User: The target is the eukaryotic U3 small nucleolar ribonucleoprotein protein IMP3.

Target sequence: MRQLKFHEQKLLKKHDFLQWKNENNLREIKVMRRYHIQDRDDYHKYNVLVGKARQLALRLSTLPAADPFRAQQESMMLNKLYDMGLLDTGSKMSDVMEKLNVSAFCRRRLPVVMVRLHMSESVSQAVQYVEQGHVRVGPDTITDPAFLVTRNLEDFVTWVDTSKIRRAIATYNDELDDFDLL

Starting binder: QKEEQEKIFEKAIKLFSLFEQKLDEYLESSDSSSPEARELFVKLQQILLDSMIAFVEAFNKKQ

Here is the predicted structure of the unmutated complex.
Amino acid sequence: MRQLKFHEQKLLKKHDFLQWKNENNLREIKVMRRYHIQDRDDYHKYNVLVGKARQLALRLSTLPAADPFRAQQESMMLNKLYDMGLLDTGSKMSDVMEKLNVSAFCRRRLPVVMVRLHMSESVSQAVQYVEQGHVRVGPDTITDPAFLVTRNLEDFVTWVDTSKIRRAIATYNDELDDFDLL
Amino acid sequence: QKEEQEKIFEKAIKLFSLFEQKLDEYLESSDSSSPEARELFVKLQQILLDSMIAFVEAFNKKQ
Repeated sequence: MRQLKFHEQKLLKKHDFLQWKNENNLREIKVMRRYHIQDRDDYHKYNVLVGKARQLALRLSTLPAADPFRAQQESMMLNKLYDMGLLDTGSKMSDVMEKLNVSAFCRRRLPVVMVRLHMSESVSQAVQYVEQGHVRVGPDTITDPAFLVTRNLEDFVTWVDTSKIRRAIATYNDELDDFDLL
Repeated sequence: QKEEQEKIFEKAIKLFSLFEQKLDEYLESSDSSSPEARELFVKLQQILLDSMIAFVEAFNKKQ
């Protein structure tokens, strides 16, 4: 099987890249600041995946509406995107074009999920907790803030028992109730 | 582990582009309902959905 040469792919993207770059730099900066993304490559990967998903949705839309194959492939895509948490309950294929975006991916990042779960007051604070090894997802301690929490994993995000954060929370809740001289 | 995710992602996007080009070639000579075009749609979708695995480190190592 002959693969496309790197040079050929680069030439095709260069022209579109120059026109695209000016319009997207501000959006990229806003998103990276809002979700505290440390690695620009993560934003790029999310954006590529969003683009590819939209391309497939458009290609499926060219098939007859009654085609069972179209319905099957649309269902598979929607189910997977729902399972990852990128689309909400009751989503339709039109939502791939309208609601699937880089921000949808960013909202699945572990620190952002932690804020939504009220484990942290800010995304910045949550990033620190994750990098310091204070957070686990199920049995695994996760130290990568880029970890994407799927819809099913949300219930398993918790503190590592020995973390300083867990101790600080316990102290705040007055679990040192031996008030005498502690 | 980050490097392994990067390799998986880069390979997936490269394969996606290759199969997308092949789909376009088939559509020039046949319609989108042809068995060959449908097989390529399935492969493209599998590649896309599997490439999202690059961001779920702990759960996809076992695959």

Every structure here is computed rather than measured, as is every verdict on whether a change strengthens, weakens or maintains binding.

What does E20I do in the first trial?

Expert: It is predicted to be harmful. Binder Glu20 forms a salt bridge with target Arg59, whereas isoleucine only rests against Arg59 and Gln55, and the binder shifts. Losing the charge pair may contribute. The starting design remains the baseline, which changes only when a trial improves on it.

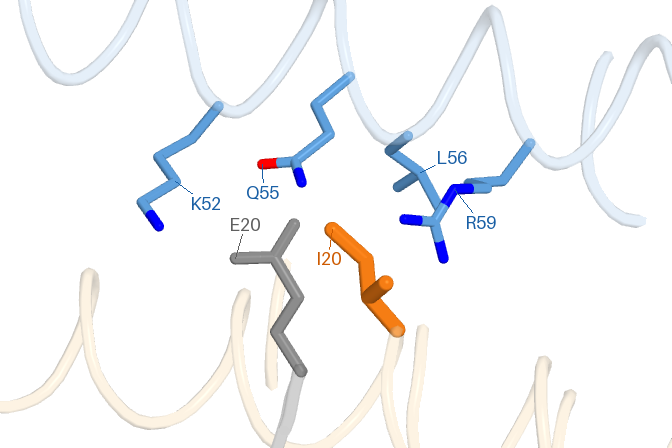
E20I near target Lys52, Gln55, Leu56 and Arg59, with the old side chain gray, the new one orange and target residues blue. Here and below, any dashes link polar atoms that lie close in one sampled model; the text follows the consensus of the predictions, so the two can differ.

User: What about F41K, on the second helix?

Expert: Predicted binding is weaker. Binder Phe41 lies against target Arg59, Leu60 and Phe69, while lysine reaches only Phe69. The binder moves and loses salt bridges to target Arg59 and Asp67. A charged group probably suits this largely nonpolar patch poorly.

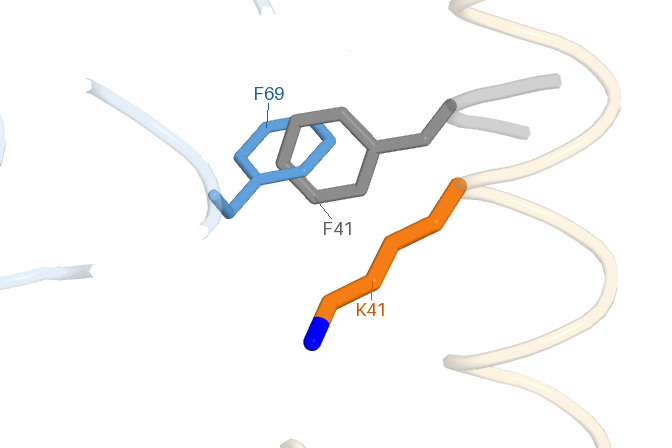
F41K beside target Phe69, with the old binder laid onto the new pose.

User: And R38E/L44F?

Expert: The pair is predicted to be harmful. Binder Arg38 pairs with target Asp67, and glutamate puts a like charge there instead. Binder position 44 touches target Leu56 as either leucine or phenylalanine. Repulsion is a plausible cause, but the two substitutions are not tested separately.

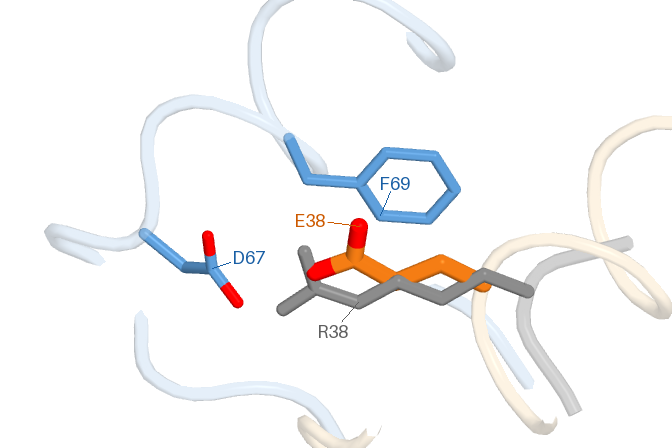
R38E near target Asp67 and Phe69.

User: How does Q45Y fare?

Expert: Predicted binding is much weaker. Binder Gln45 hydrogen-bonds to the backbone of target Gln73 and contacts Met77. Tyrosine keeps that bond but leans on target Leu56 and Met76 in place of Met77. The binder shifts and its Leu44 leaves target Leu56, suggesting the ring is too bulky here.

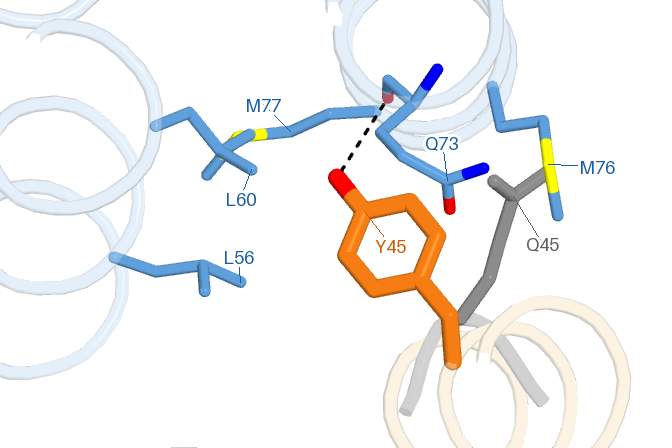
Q45Y among target Leu56, Gln73, Met76 and Met77, with the old binder laid onto the new pose.

User: What happens with F41M?

Expert: This substitution is predicted to be helpful and becomes the baseline. Like lysine, methionine retains only target Phe69 of the three original partners. The binder resettles, losing the salt bridges from its Glu20 and Arg38, while its Lys2 gains one with target Asp41 and its Phe16 reaches target Ala53. A flexible, uncharged side chain may permit a better overall fit, though the local contacts alone do not explain the gain.

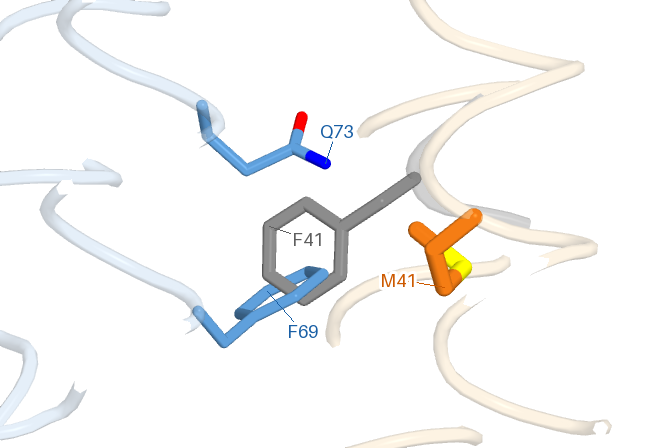
F41M near target Phe69 and Gln73, with the old binder laid onto the new pose.

User: And the same swap further along, F55M?

Expert: Here predicted binding weakens. Binder Phe55 covers target Lys45 and Leu49, but methionine touches only Leu49. The broad ring probably fills this surface better.

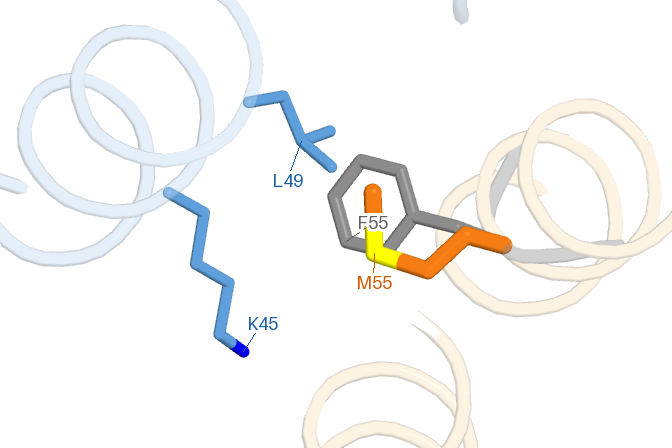
F55M beside target Lys45 and Leu49.

User: What does V56I/N60D do?

Expert: Together they are predicted to be harmful. Isoleucine keeps binder Val56's contact with target Leu148 and adds Met84. Aspartate stays against target Phe147 but loses binder Asn60's packing and backbone hydrogen bond with Leu148. Aspartate lacks the amide that can donate such a bond, which may matter, though neither substitution is isolated.

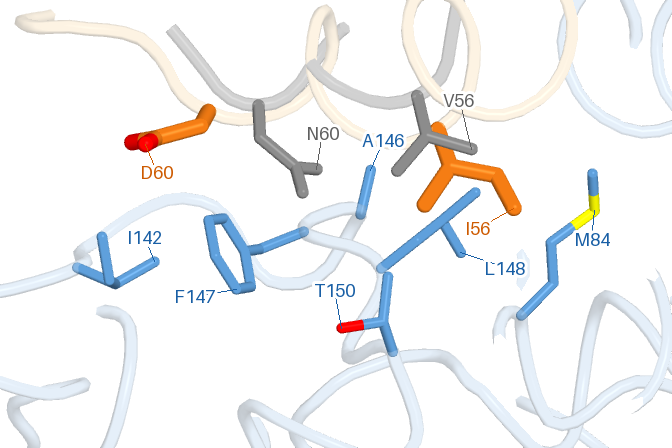
V56I/N60D near target Met84, Phe147 and Leu148.

User: What about S17T?

Expert: It is predicted to be harmless, with no gain, so the baseline keeps serine. Either residue only grazes target Lys52, so an extra methyl group probably has little to act on.

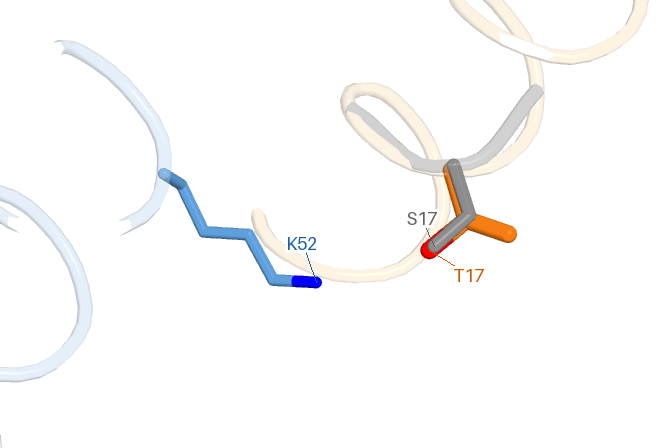
S17T beside target Lys52.

User: How about M41G/V56Y?

Expert: Predicted binding becomes far weaker. Glycine gives up binder Met41's packing against target Phe69, making a backbone hydrogen bond to Gln73 instead. Tyrosine extends from target Leu148 to Thr150 and Met84, bonding to the latter's backbone, and the pose changes. Glycine's missing side chain, its tendency to loosen helices or tyrosine's bulk could each be responsible.

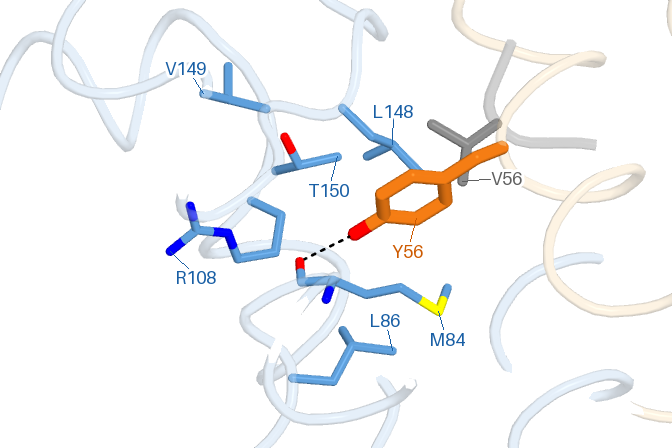
V56Y among target Met84, Leu148 and Thr150.

User: What comes of F16Q/M52Y?

Expert: This combination is predicted to be harmful. Binder Phe16 spans target Lys52, Ala53 and Leu56, while glutamine holds only Lys52, with a hydrogen bond to its backbone. Tyrosine adds target Leu49 to binder Met52's contact with Met84. Lost nonpolar cover at position 16 is a reasonable suspect, but tyrosine may share the blame.

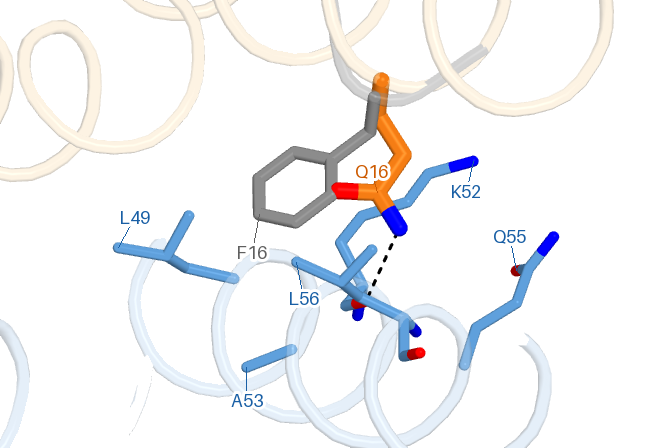
F16Q near target Lys52, Ala53 and Leu56.

User: And Y26V/L49K?

Expert: Predicted binding is about the same, and the pair is not carried forward. Valine loses binder Tyr26's contact with target Phe69. Lysine keeps only target Lys80, where binder Leu49 also touches Met76 and Met77. The binder shifts and its Glu20 gains salt bridges with target Lys52 and Arg59, which may offset the losses.

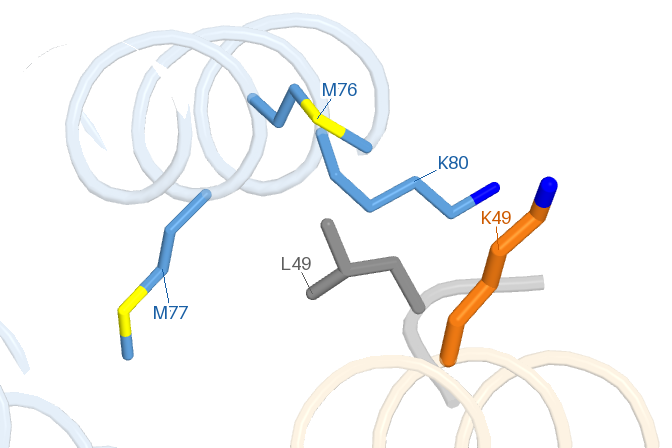
L49K near target Met76, Met77 and Lys80.

User: What does F9Y/D24Q do?

Expert: It is predicted to be very harmful. Binder Phe9 sits on target Lys45, Val48 and Leu49, and tyrosine loses Leu49. Binder Asp24's salt bridge with target Arg59 becomes a neutral hydrogen bond. Both changes could cost something, but these modest differences do not clearly account for so large a drop.

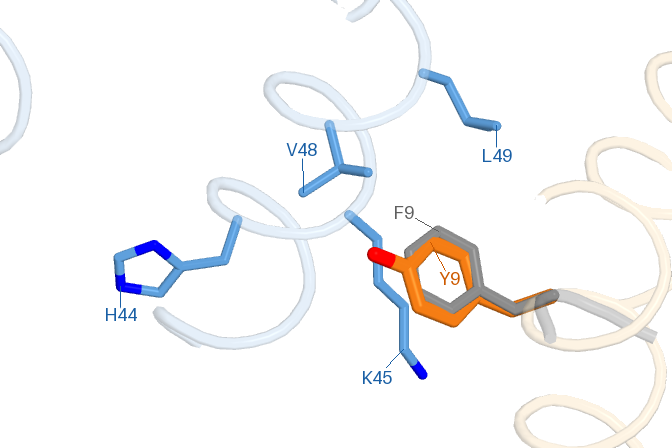
F9Y near target Lys45, Val48 and Leu49.

User: What about M52Q alone?

Expert: Predicted binding is much weaker. Binder Met52 rests on target Met84, whereas glutamine contacts Lys80 instead, and the first helix loses hydrogen bonds to target Lys45 and Gln55. Since the two side chains are similar in size, the result suggests this position needs nonpolar character.

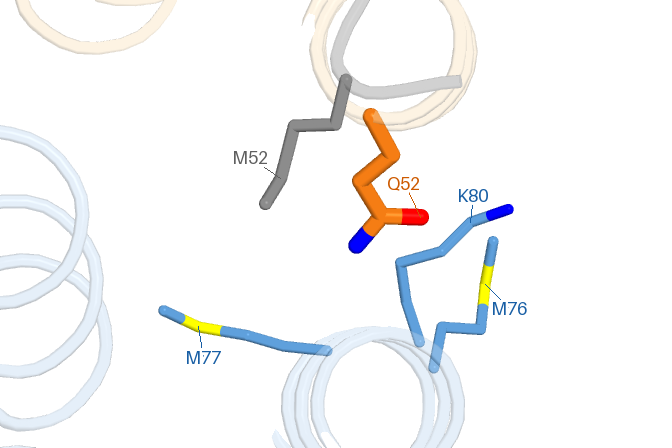
M52Q near target Met76, Met77 and Lys80, with the old binder laid onto the new pose.

User: How does Q45N compare with the baseline?

Expert: The substitution is predicted to be harmless but no improvement, so glutamine stays. Both amides lie against target Gln73 and Met76 and hydrogen-bond to Gln73. The shorter one apparently still reaches far enough.

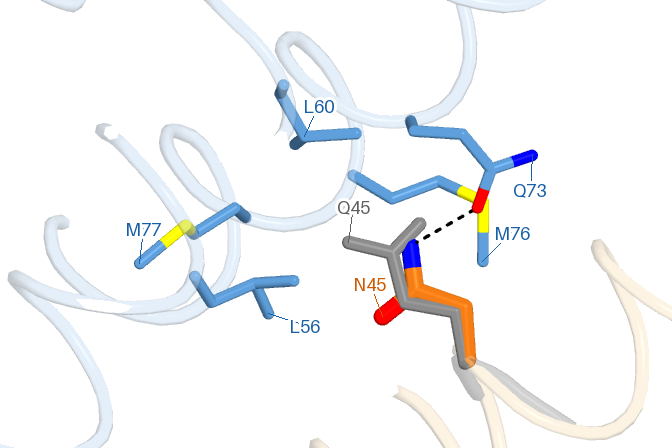
Q45N beside target Gln73 and Met76.

User: And K2H?

Expert: Predicted binding hardly changes, and the baseline keeps lysine. Binder Lys2 forms salt bridges with target Asp39 and Asp41, while histidine has no lasting contact. These charge pairs at the binder's tip seem to contribute little, perhaps because water competes for them.

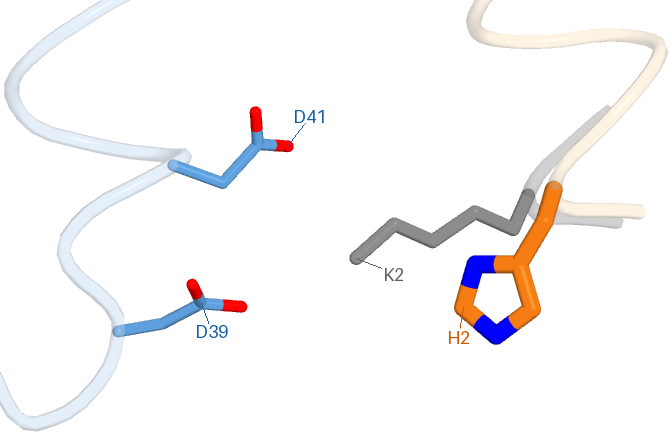
K2H near target Asp39 and Asp41.

User: What happens with F16N/E20S?

Expert: The pair weakens predicted binding. Asparagine touches and hydrogen-bonds to target Lys52 but loses binder Phe16's contacts with Ala53 and Leu56. Serine drops the hydrogen bond that binder Glu20 makes to target Gln55, and the binder shifts. This fits a preference for a large nonpolar residue at position 16, though again a second substitution clouds the inference.

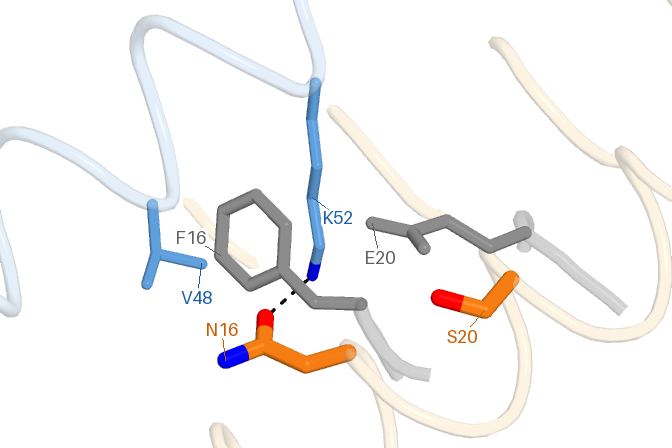
F16N/E20S near target Val48 and Lys52, with the old binder laid onto the new pose.

User: What about M52L/F59M?

Expert: Predicted binding is stronger, and both substitutions join the baseline. Leucine keeps binder Met52's contact with target Met84 and adds Leu49. Methionine retains target Asp42 but gives up binder Phe59's contacts with Ala146 and Leu148, while binder Phe55 gains target Tyr46. A compact nonpolar residue at 52 and more room near 55 could both help, so neither substitution can take sole credit.

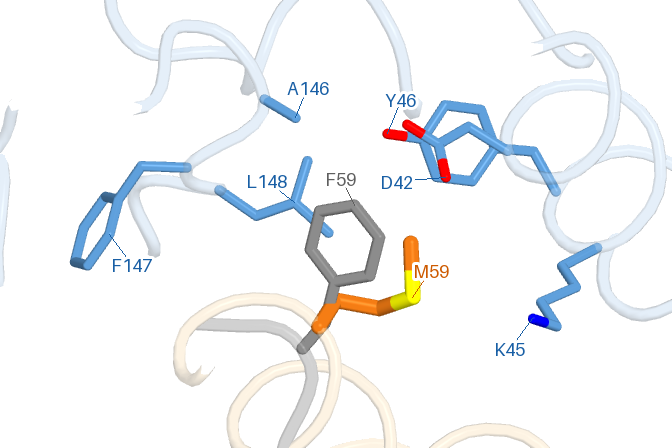
F59M near target Asp42, Tyr46, Ala146 and Leu148.

User: And Q45L?

Expert: It is predicted to be harmless, without a gain, and is not adopted. Leucine lies against target Gln73 and Met76 as binder Gln45 does, but cannot form its side-chain hydrogen bond. Alongside asparagine and tyrosine, this suggests size matters more here than hydrogen bonding.

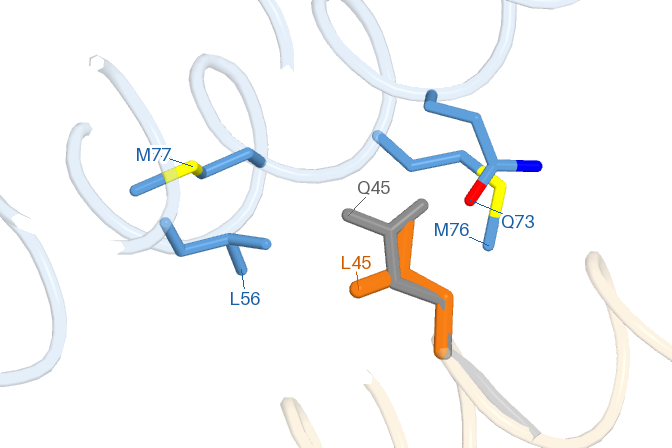
Q45L beside target Gln73 and Met76.

User: Which design is best overall, and what does this target want from a binder?

Expert: The best carries F41M/M52L/F59M, and its predicted binding is far stronger than the starting design's.

Final binder: QKEEQEKIFEKAIKLFSLFEQKLDEYLESSDSSSPEARELMVKLQQILLDSLIAFVEAMNKKQ

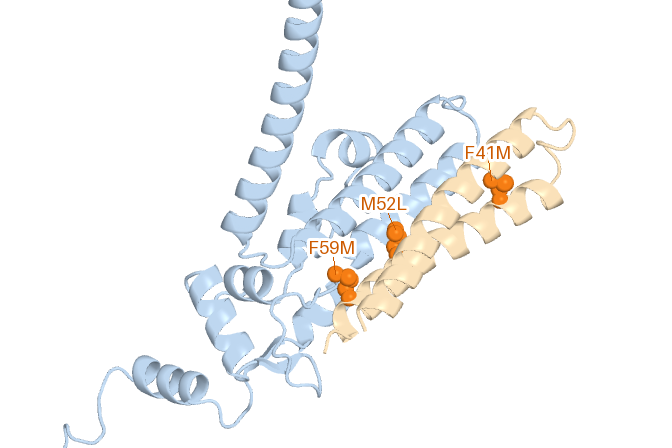
The whole final complex, with the target pale blue, the binder pale orange and side chains that differ from the start as orange spheres.

The predictions favor nonpolar packing along both binder helices. On the first, they favor keeping Phe9 against target Val48 and Leu49, and Phe16 against Lys52, Ala53 and Leu56, although both are changed only in paired trials. On the second, they favor methionine at 41 against target Phe69, a nonpolar residue such as leucine at 52 against Leu49 and Met84, and phenylalanine at 55 over Lys45, Tyr46 and Leu49. Methionine at 59 is favored in combination with leucine at 52.

Binder position 45 accepts a medium-sized side chain, polar or not, while positions 2 and 17 tolerate the substitutions tried. More tentatively, the predictions favor binder Glu20 and Asp24 near target Gln55 and Arg59, and binder Val56 and Asn60 beside target Leu148.

They argue against lysine at binder position 41, tyrosine at 45, glutamine at 52 and methionine at 55. With less certainty, they also disfavor polar replacements for Phe16 and a negative charge facing target Asp67.